# Side-chain swaps in a minibinder against a Chitinophagaceae transcriptional regulator

The target was a transcriptional regulator from Chitinophagaceae, possibly a single domain of it.

Target sequence: MLESRHFYNFFAAISEDPRINTTHISLYFSLLHFWEAHEFAIPLQVFSHDIMPLAKILSTTTYHQRLKDLNEFGYIRYEPSYKRNVGSKIYMQLNDLSTKATANT

Starting binder: MSSESSEEDDAAAREALREFARALERFLAQIRENPDDDILIEALFSLYEKFVELAEGLPERARREFFRGLIKGMLALTVEVVAAQRRARRRR

A model of the two together, with the target as the first chain:
């Protein structure tokens, strides 16, 4: 289960990351909300139409760009789906945020 | 077995959730007055610290329910800033 210390790592990371804006943050917590609703299943499978209303993201272009940003910046791992009826796979990476400067665990 | 103490645990969890909800409403009001990214990040830290404080004495089952509330609260704060910033841009 998620431990409270893992959220400190996330907040510390975004506080120091000037690339992160409010839409990245809303996307991240929308994914986390959806993940909790799916019993923290690994991987989390998502469609844009499930997440965009939660995050208040109005365009799919913005949604996909922010998702790619979170993946590139290390906040999530994102595996796009090439099958129409299969959602993209998301791994939330909470444990890995504190290890950007240290060995991966 | 664990159900024998669950009435007191449930009452403690409900009280923790009420106090958390009051804190959330205070942070939402703060954001509505000044929907700034720095205010959002500070509010997220503060809400999380409140969660840690209130959840520390709760049993595991109640903590899980409370964690669900934390996630919803953090999302609520964040989307309030997104919406307010969008409204402010349109008025300028």
């Amino acid at each position: 289960m998620l431990e409270s210390r893992h959220f400190y790592n996330f907040f510390a990371a975004i506080s120091e990351d000037p690339r992160i804006n409010t839409t990245h943050i809303s996307l991240y917590f929308s994914l986390l909300h959806f993940w909790e609703a799916h019993e923290f299943a690994i991987p989390l499978q998502v469609f844009s139409h499930d997440i965009m209303p939660l995050a208040k993201i109005l365009s799919t272009t913005t949604y996909h760009q922010r998702l790619k940003d979170l993946n590139e910046f290390g906040y999530i791992r994102y595996e796009p789906s090439y099958k129409r009826n299969v959602g993209s796979k998301i791994y939330m990476q909470l444990n890995d945020l504190s290890t950007k400067a240290t060995a991966n665990t | 077995m664990s159900s024998e103490s669950s009435e007191e645990d449930d009452a403690a969890a409900r009280e923790a959730l009420r106090e958390f909800a009051r804190a959330l409403e205070r942070f939402l009001a703060q954001i509505r007055e000044n929907p700034d990214d720095d205010i959002l990040i500070e509010a997220l830290f503060s809400l999380y610290e409140k969660f840690v404080e209130l959840a520390e004495g709760l049993p595991e089952r109640a903590r899980r329910e409370f964690f669900r509330g934390l996630i919803k609260g953090m999302l609520a704060l964040t989307v309030e800033v997104v919406a307010a910033q969008r409204r402010a841009r349109r008025r300028r």

All structures, and all verdicts on whether binding rose, fell or held, were computed rather than measured.

## Helices 2 and 3 against the target

The first mutant combined Leu44 to Ala, Phe45 to Arg and Leu75 to Arg, and its affinity was estimated to be far below that of the template (the best design so far, here the starting binder). Leu44 and Phe45 had rested on the target's Phe11, and both leucines on its Phe29. No reliable bound arrangement emerged. Shrinking one hydrophobic side chain and charging two others plausibly spoiled the cover over these rings.

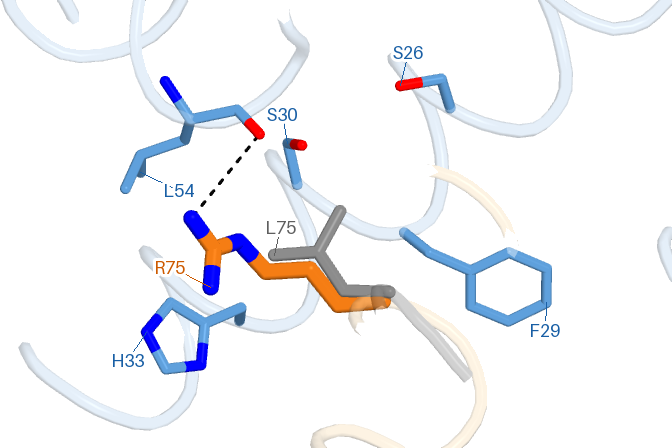
Leu75 to Arg near target Phe29, Ser30 and His33, with the old side chain gray, the new one orange and target residues blue. These views use one predicted model apiece and draw its polar contacts as dashes; the text counts only contacts that most of the models share.

When the binder took on Val79 to Lys, its predicted engagement was impaired. Valine had touched the target's Ala55 and Lys56, whereas lysine touched Leu54 and Lys56. Placing one positive charge beside another may have outweighed the contacts gained elsewhere.

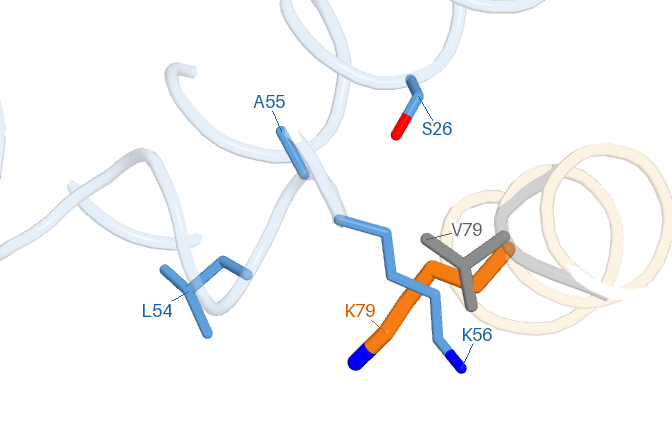
Val79 to Lys beside target Leu54, Ala55 and Lys56.

For Ile41 to Gln, Tyr48 to Leu and Arg86 to Trp, computed binding was much lower, with no convincing complex. Ile41 had only grazed the target, but Tyr48 had nestled against its Phe7, Tyr8 and Phe11, and Arg86 had hydrogen-bonded to its Lys56 backbone. Losing either the ring or that bond could have mattered.

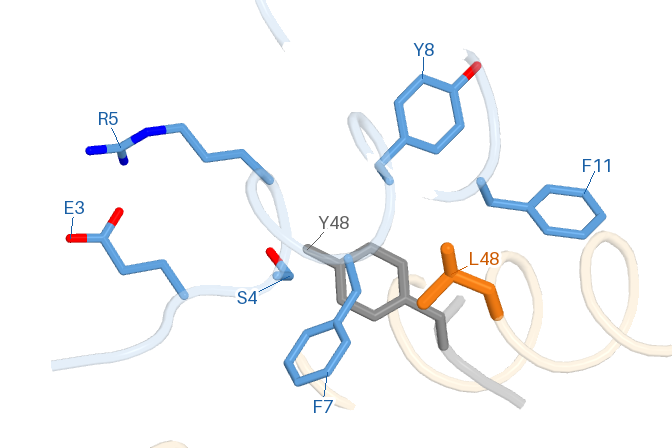
Tyr48 to Leu among target Ser4, Phe7, Tyr8 and Phe11.

Next came Glu49 to Phe, Arg64 to Leu and Leu70 to Ile: modelled binding deteriorated sharply. The original residues had met the target's Tyr8, Met1 and Phe7, respectively. Hydrophobic replacements looked compatible with such partners, yet the mutant could not be placed reliably, and the contacts did not explain why.

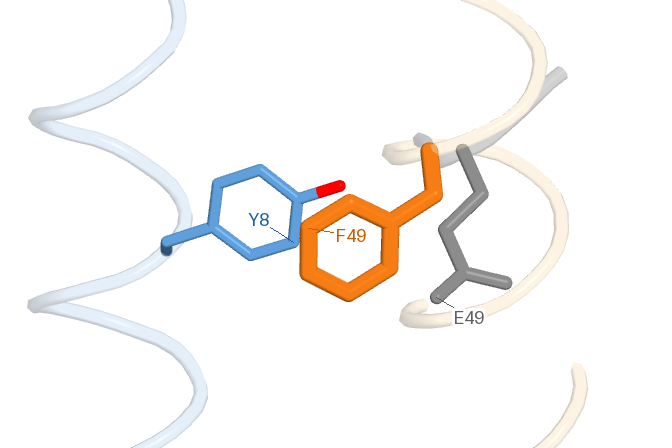
Glu49 to Phe, overlaid on the template's pose beside target Tyr8.

The mutant with Phe45 to Leu, Glu49 to Phe and Val79 to Met had a far lower estimated affinity than the template and no well-defined binding mode. These positions had contacted the target's Phe11, Tyr8, Ala55 and Lys56. Phe49, shared with the previous mutant, was a suspect but was never tested alone.

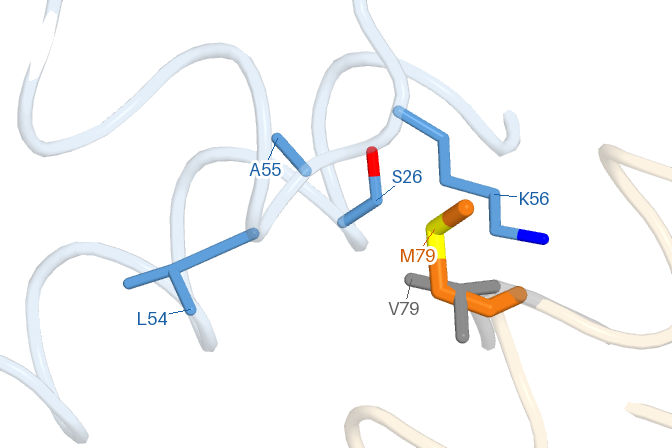
Val79 to Met, overlaid on the template's pose near target Ala55 and Lys56.

## The target's N-terminus and the helix around its Phe29

Once the binder took on Phe67 to Gln, its predicted engagement was enhanced. Phenylalanine had lain against the target's Met1, Leu2, Phe7 and Phe40. Glutamine kept the Leu2 and Phe7 contacts and hydrogen-bonded to the Leu2 backbone, while the binder's Met74 also reached Phe7. An amide can satisfy exposed loop backbone as a phenyl ring cannot, which probably repaid the lost packing. This mutant became the template.

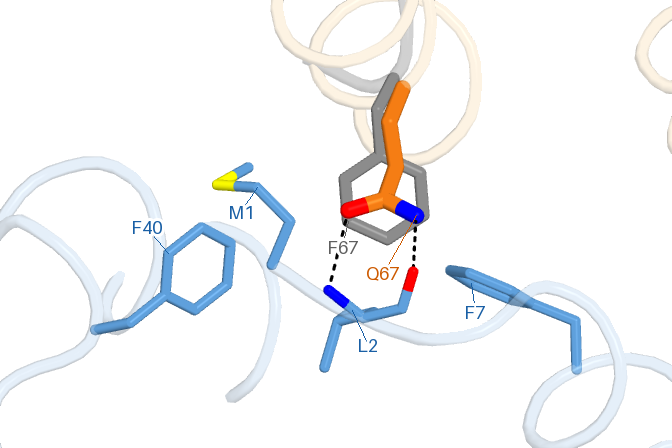
Phe67 to Gln with target Met1, Leu2, Phe7 and Phe40.

For Val52 to Glu, Leu75 to Met and Thr78 to Ser, computed binding was higher, and all three were carried forward. Val52 had lacked a steady partner, whereas glutamate hydrogen-bonded to the target's Ser4. Met75 and Ser78 kept their predecessors' partners, and the binder's Leu40 gained contact with target Ile25. The new bond was a plausible cause, though it was not isolated.

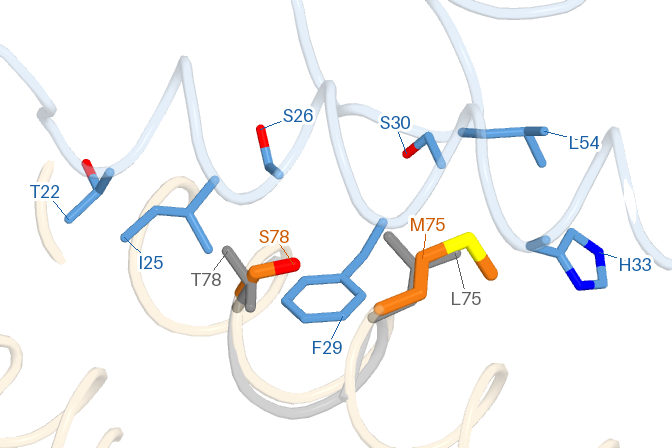
Leu75 to Met and Thr78 to Ser along target Ile25, Ser26, Phe29 and His33.

Ser78 to Gln followed: modelled binding fell steeply versus the template, leaving no trustworthy placement. Serine, like threonine before it, had fitted against the target's Ile25 and Ser26. All three side chains are polar, so the likely problem was glutamine's length where the helices came close.

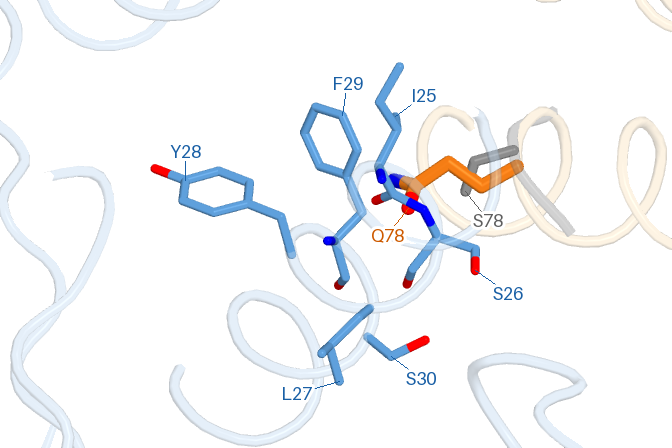
Ser78 to Gln, overlaid on the template's pose near target Ile25, Ser26 and Phe29.

The affinity of the mutant with Glu60 to Val, Arg63 to Gln and Leu70 to His was estimated to be far below the template's, and its position on the target was uncertain. Glu60 had made no lasting contact, while Arg63 had touched the target's Met1 and Leu70 its Phe7. The more polar histidine may have suited that ring poorly.

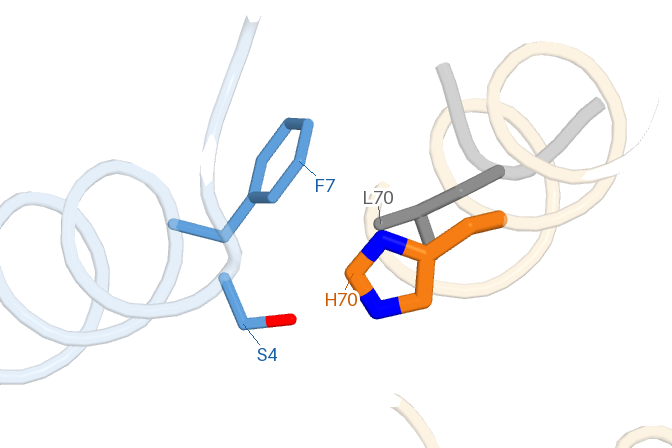
Leu70 to His beside target Ser4 and Phe7.

With Met75 to Ala in the binder, engagement was expected to weaken. Methionine had spanned the target's Phe29, Ser30 and His33, but alanine reached only Phe29. A methyl group apparently left too much of this surface bare, even though the binder's Gln85 picked up target Thr22.

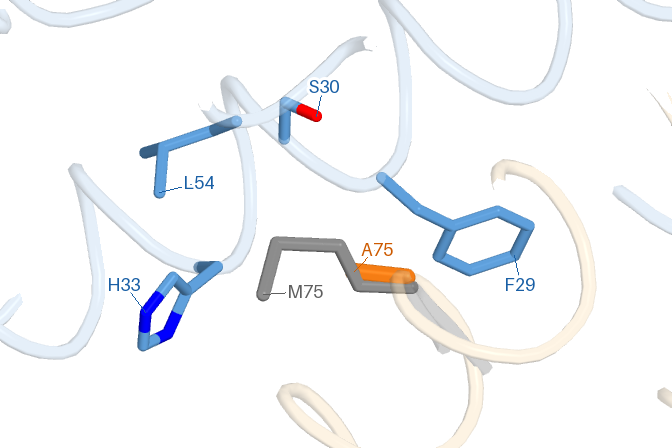
Met75 to Ala facing target Phe29, Ser30 and His33.

## The target's aromatic patch and Lys56 loop

For Phe45 to Gln, Tyr48 to Phe and Leu70 to Arg, predicted binding was much lower, and no credible complex formed. Phe45 had covered the target's Phe11, Leu70 its Phe7, and Tyr48 both. Bringing an amide and a charge against those rings seemed a likelier cause than removing the tyrosine hydroxyl.

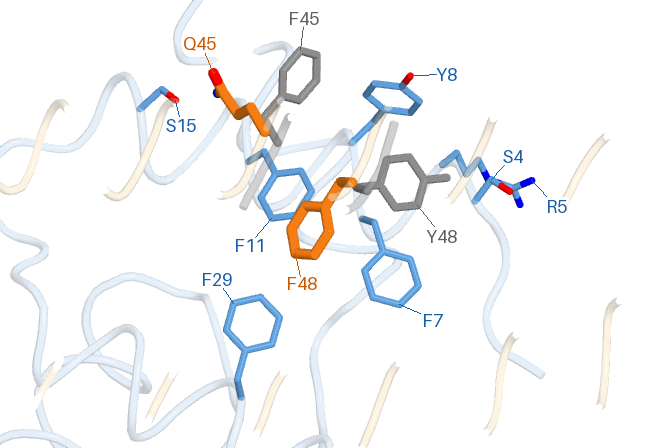
Tyr48 to Phe and Phe45 to Gln, overlaid on the template's pose near target Phe7, Tyr8 and Phe11.

Tyr48 to Phe was then joined by Val79 to Ala and Ala83 to Glu: computed binding improved, and this mutant became the template. Phe48 lost the hydrogen bonds to the target's Ser4 but still packed against Ser4, Phe7, Tyr8 and Phe11, suggesting that the ring mattered more than the hydroxyl. Ala79 gave up target Ala55 and kept Lys56, which Glu83 now also touched, offering an opposite charge. Among other gains, the binder's Met75 reached target Leu54. No single swap could be credited.

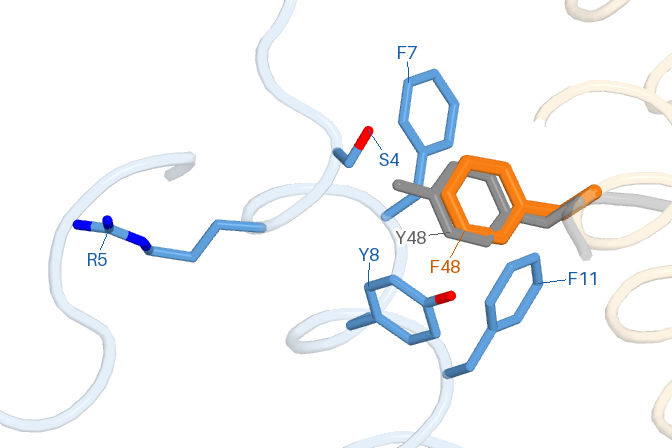
Tyr48 to Phe among target Ser4, Phe7, Tyr8 and Phe11.

The Phe45 to Met mutant's estimated affinity was close to the template's, and the swap was not kept. Methionine lost the target's Tyr8 but held Phe11, so a flexible hydrophobic chain appeared able to stand in for this ring.

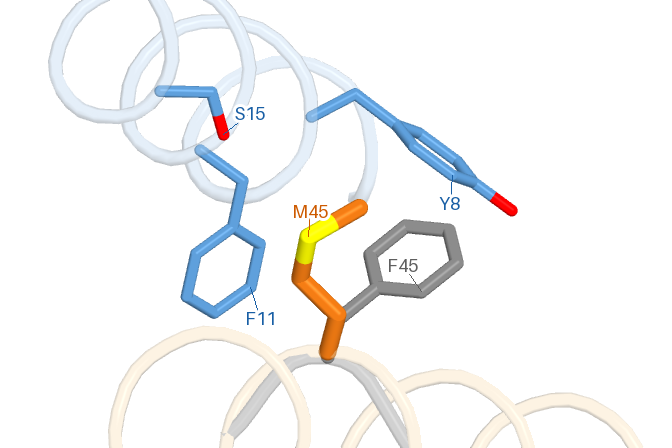
Phe45 to Met near target Tyr8, Phe11 and Ser15.

## The rim of the interface

When the binder took on Arg in place of Ala88, predicted engagement was preserved. Neither side chain made steady contact with the target, which probably explained the indifference, and the template kept alanine.

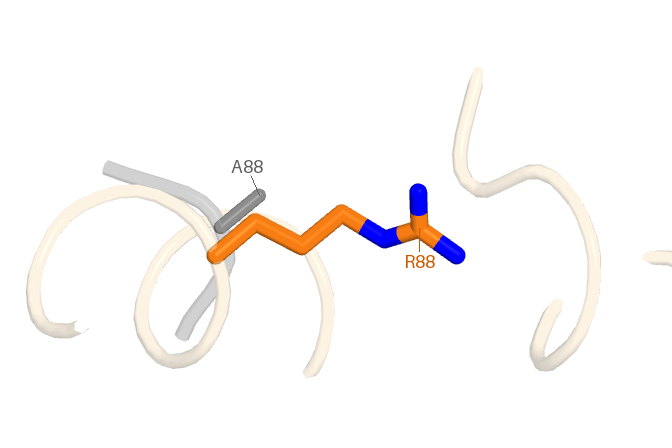
Ala88 to Arg, with no target residue near enough to draw.

For Asp9 to Glu, Asp37 to Val and Arg61 to Ala, computed binding was steady, and none was retained. Positions 9 and 61 had no regular target partner before or after. Val37 kept aspartate's contact with the target's Thr22 and added Asn21, without evident benefit.

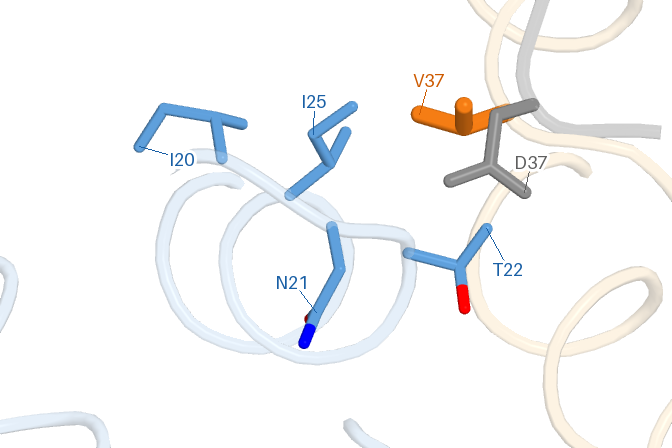
Asp37 to Val beside target Asn21 and Thr22.

Glu83 to Lys reversed a charge: modelled binding held level with the template, which stayed unchanged. Both side chains lay against the target's Lys56. This argued against charge attraction at position 83 as the source of the earlier gain.

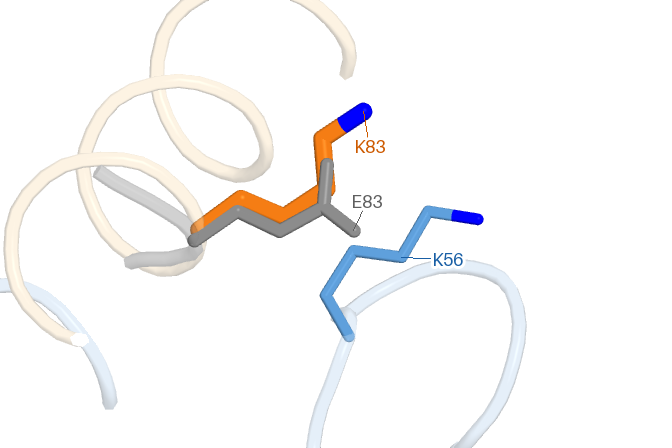
Glu83 to Lys next to target Lys56.

## Along the face of helix 3

The Met75 to Leu mutant was estimated to bind about as well as the template, which kept methionine. Both residues covered the target's Phe29, Ser30, His33 and Leu54. Read alongside the alanine mutant, this suggested that hydrophobic bulk counted for more than exact shape.

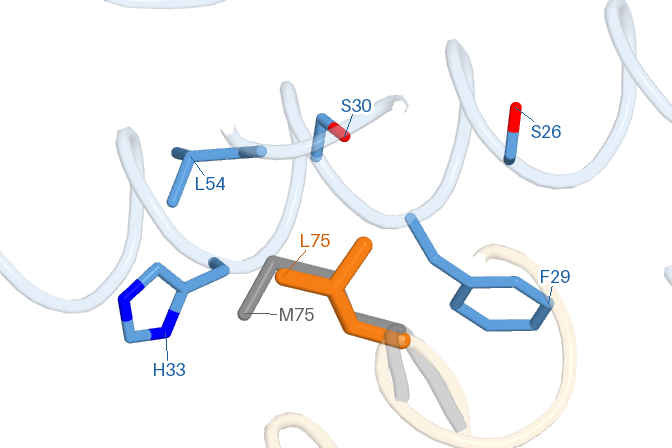
Met75 to Leu against target Phe29, Ser30, His33 and Leu54.

With Arg63 to Lys, Met74 to Leu and Glu80 to Ala, the binder's engagement was expected to stay about the same, and the template stood. Lys63 still touched the target's Met1, Leu74 still met its Phe7, Phe11 and Phe29, and position 80 remained without a steady partner. Conserving side-chain character apparently sufficed.

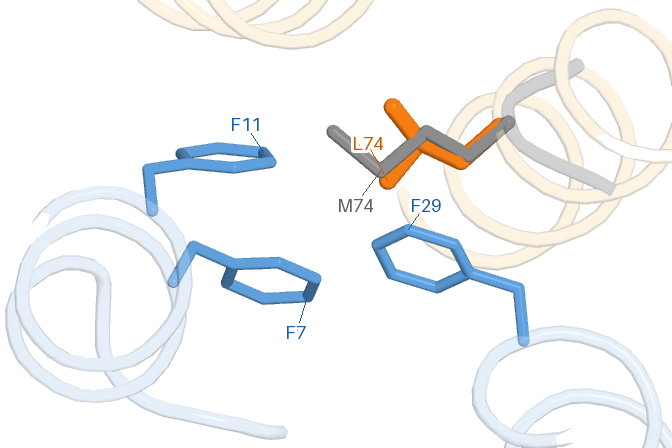
Met74 to Leu among target Phe7, Phe11 and Phe29.

For Pro59 to Ser, Gln67 to Asn and Gln85 to Glu, predicted binding was far lower. Gln67 had contacted the target's Met1 and hydrogen-bonded to its Leu2 backbone, whereas asparagine, one methylene shorter, only brushed Leu2. The binder's Asp37 also lost target Thr22, and its Met74 lost Phe7. Glu85 kept the hydrogen bond to Thr22, and loop position 59 stayed off the interface. Shorter reach at 67 was the clearest explanation, although the missing proline or added charge could have contributed.

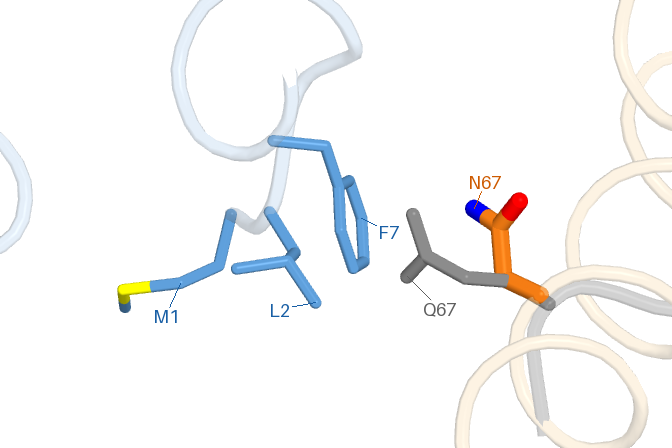
Gln67 to Asn near target Met1, Leu2 and Phe7.

## The interface as a whole

The best design carried Tyr48 to Phe, Val52 to Glu, Phe67 to Gln, Leu75 to Met, Thr78 to Ser, Val79 to Ala and Ala83 to Glu. It was predicted to bind far better than the starting binder, through a confidently modelled interface.

Best design: MSSESSEEDDAAAREALREFARALERFLAQIRENPDDDILIEALFSLFEKFEELAEGLPERARREFQRGLIKGMMALSAEVVEAQRRARRRR

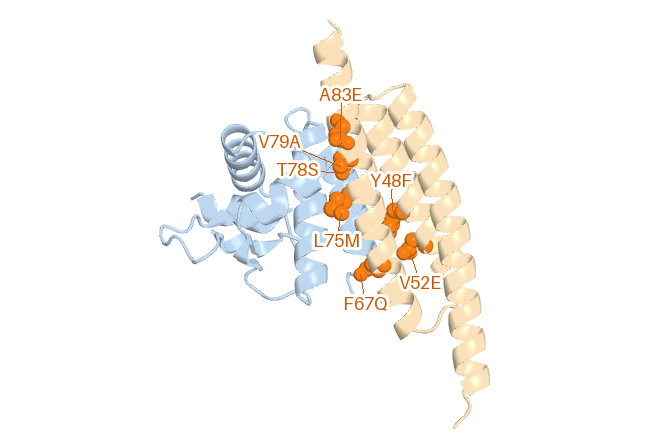
The final complex, with the target pale blue, the binder pale orange and side chains that differ from the start as orange spheres.

The predictions favored hydrophobic cover over the target's Phe7, Tyr8, Phe11 and Phe29, supplied by binder positions 44, 45, 48, 70, 74 and 75. That meant leucines at 44 and 70, an aromatic ring at 48, Phe or Met at 45, and Met or Leu at 74 and 75. Around this core they favored Gln67, long enough to reach the target's Leu2 backbone, and small residues at 78 and 79. The binder's Glu52, Gln85 and Arg86 supplied further hydrogen bonds and its Arg68 a salt bridge to target Glu36, while positions 37, 83 and 88 tolerated change.

The clearest things to avoid, each predicted to weaken binding on its own, were a long glutamine at 78, lysine at 79 and trimming position 75 to alanine. With less certainty, because other swaps came along, the predictions also disfavored shortening Gln67, phenylalanine at 49, and polar or charged side chains at 45, 70 and 75.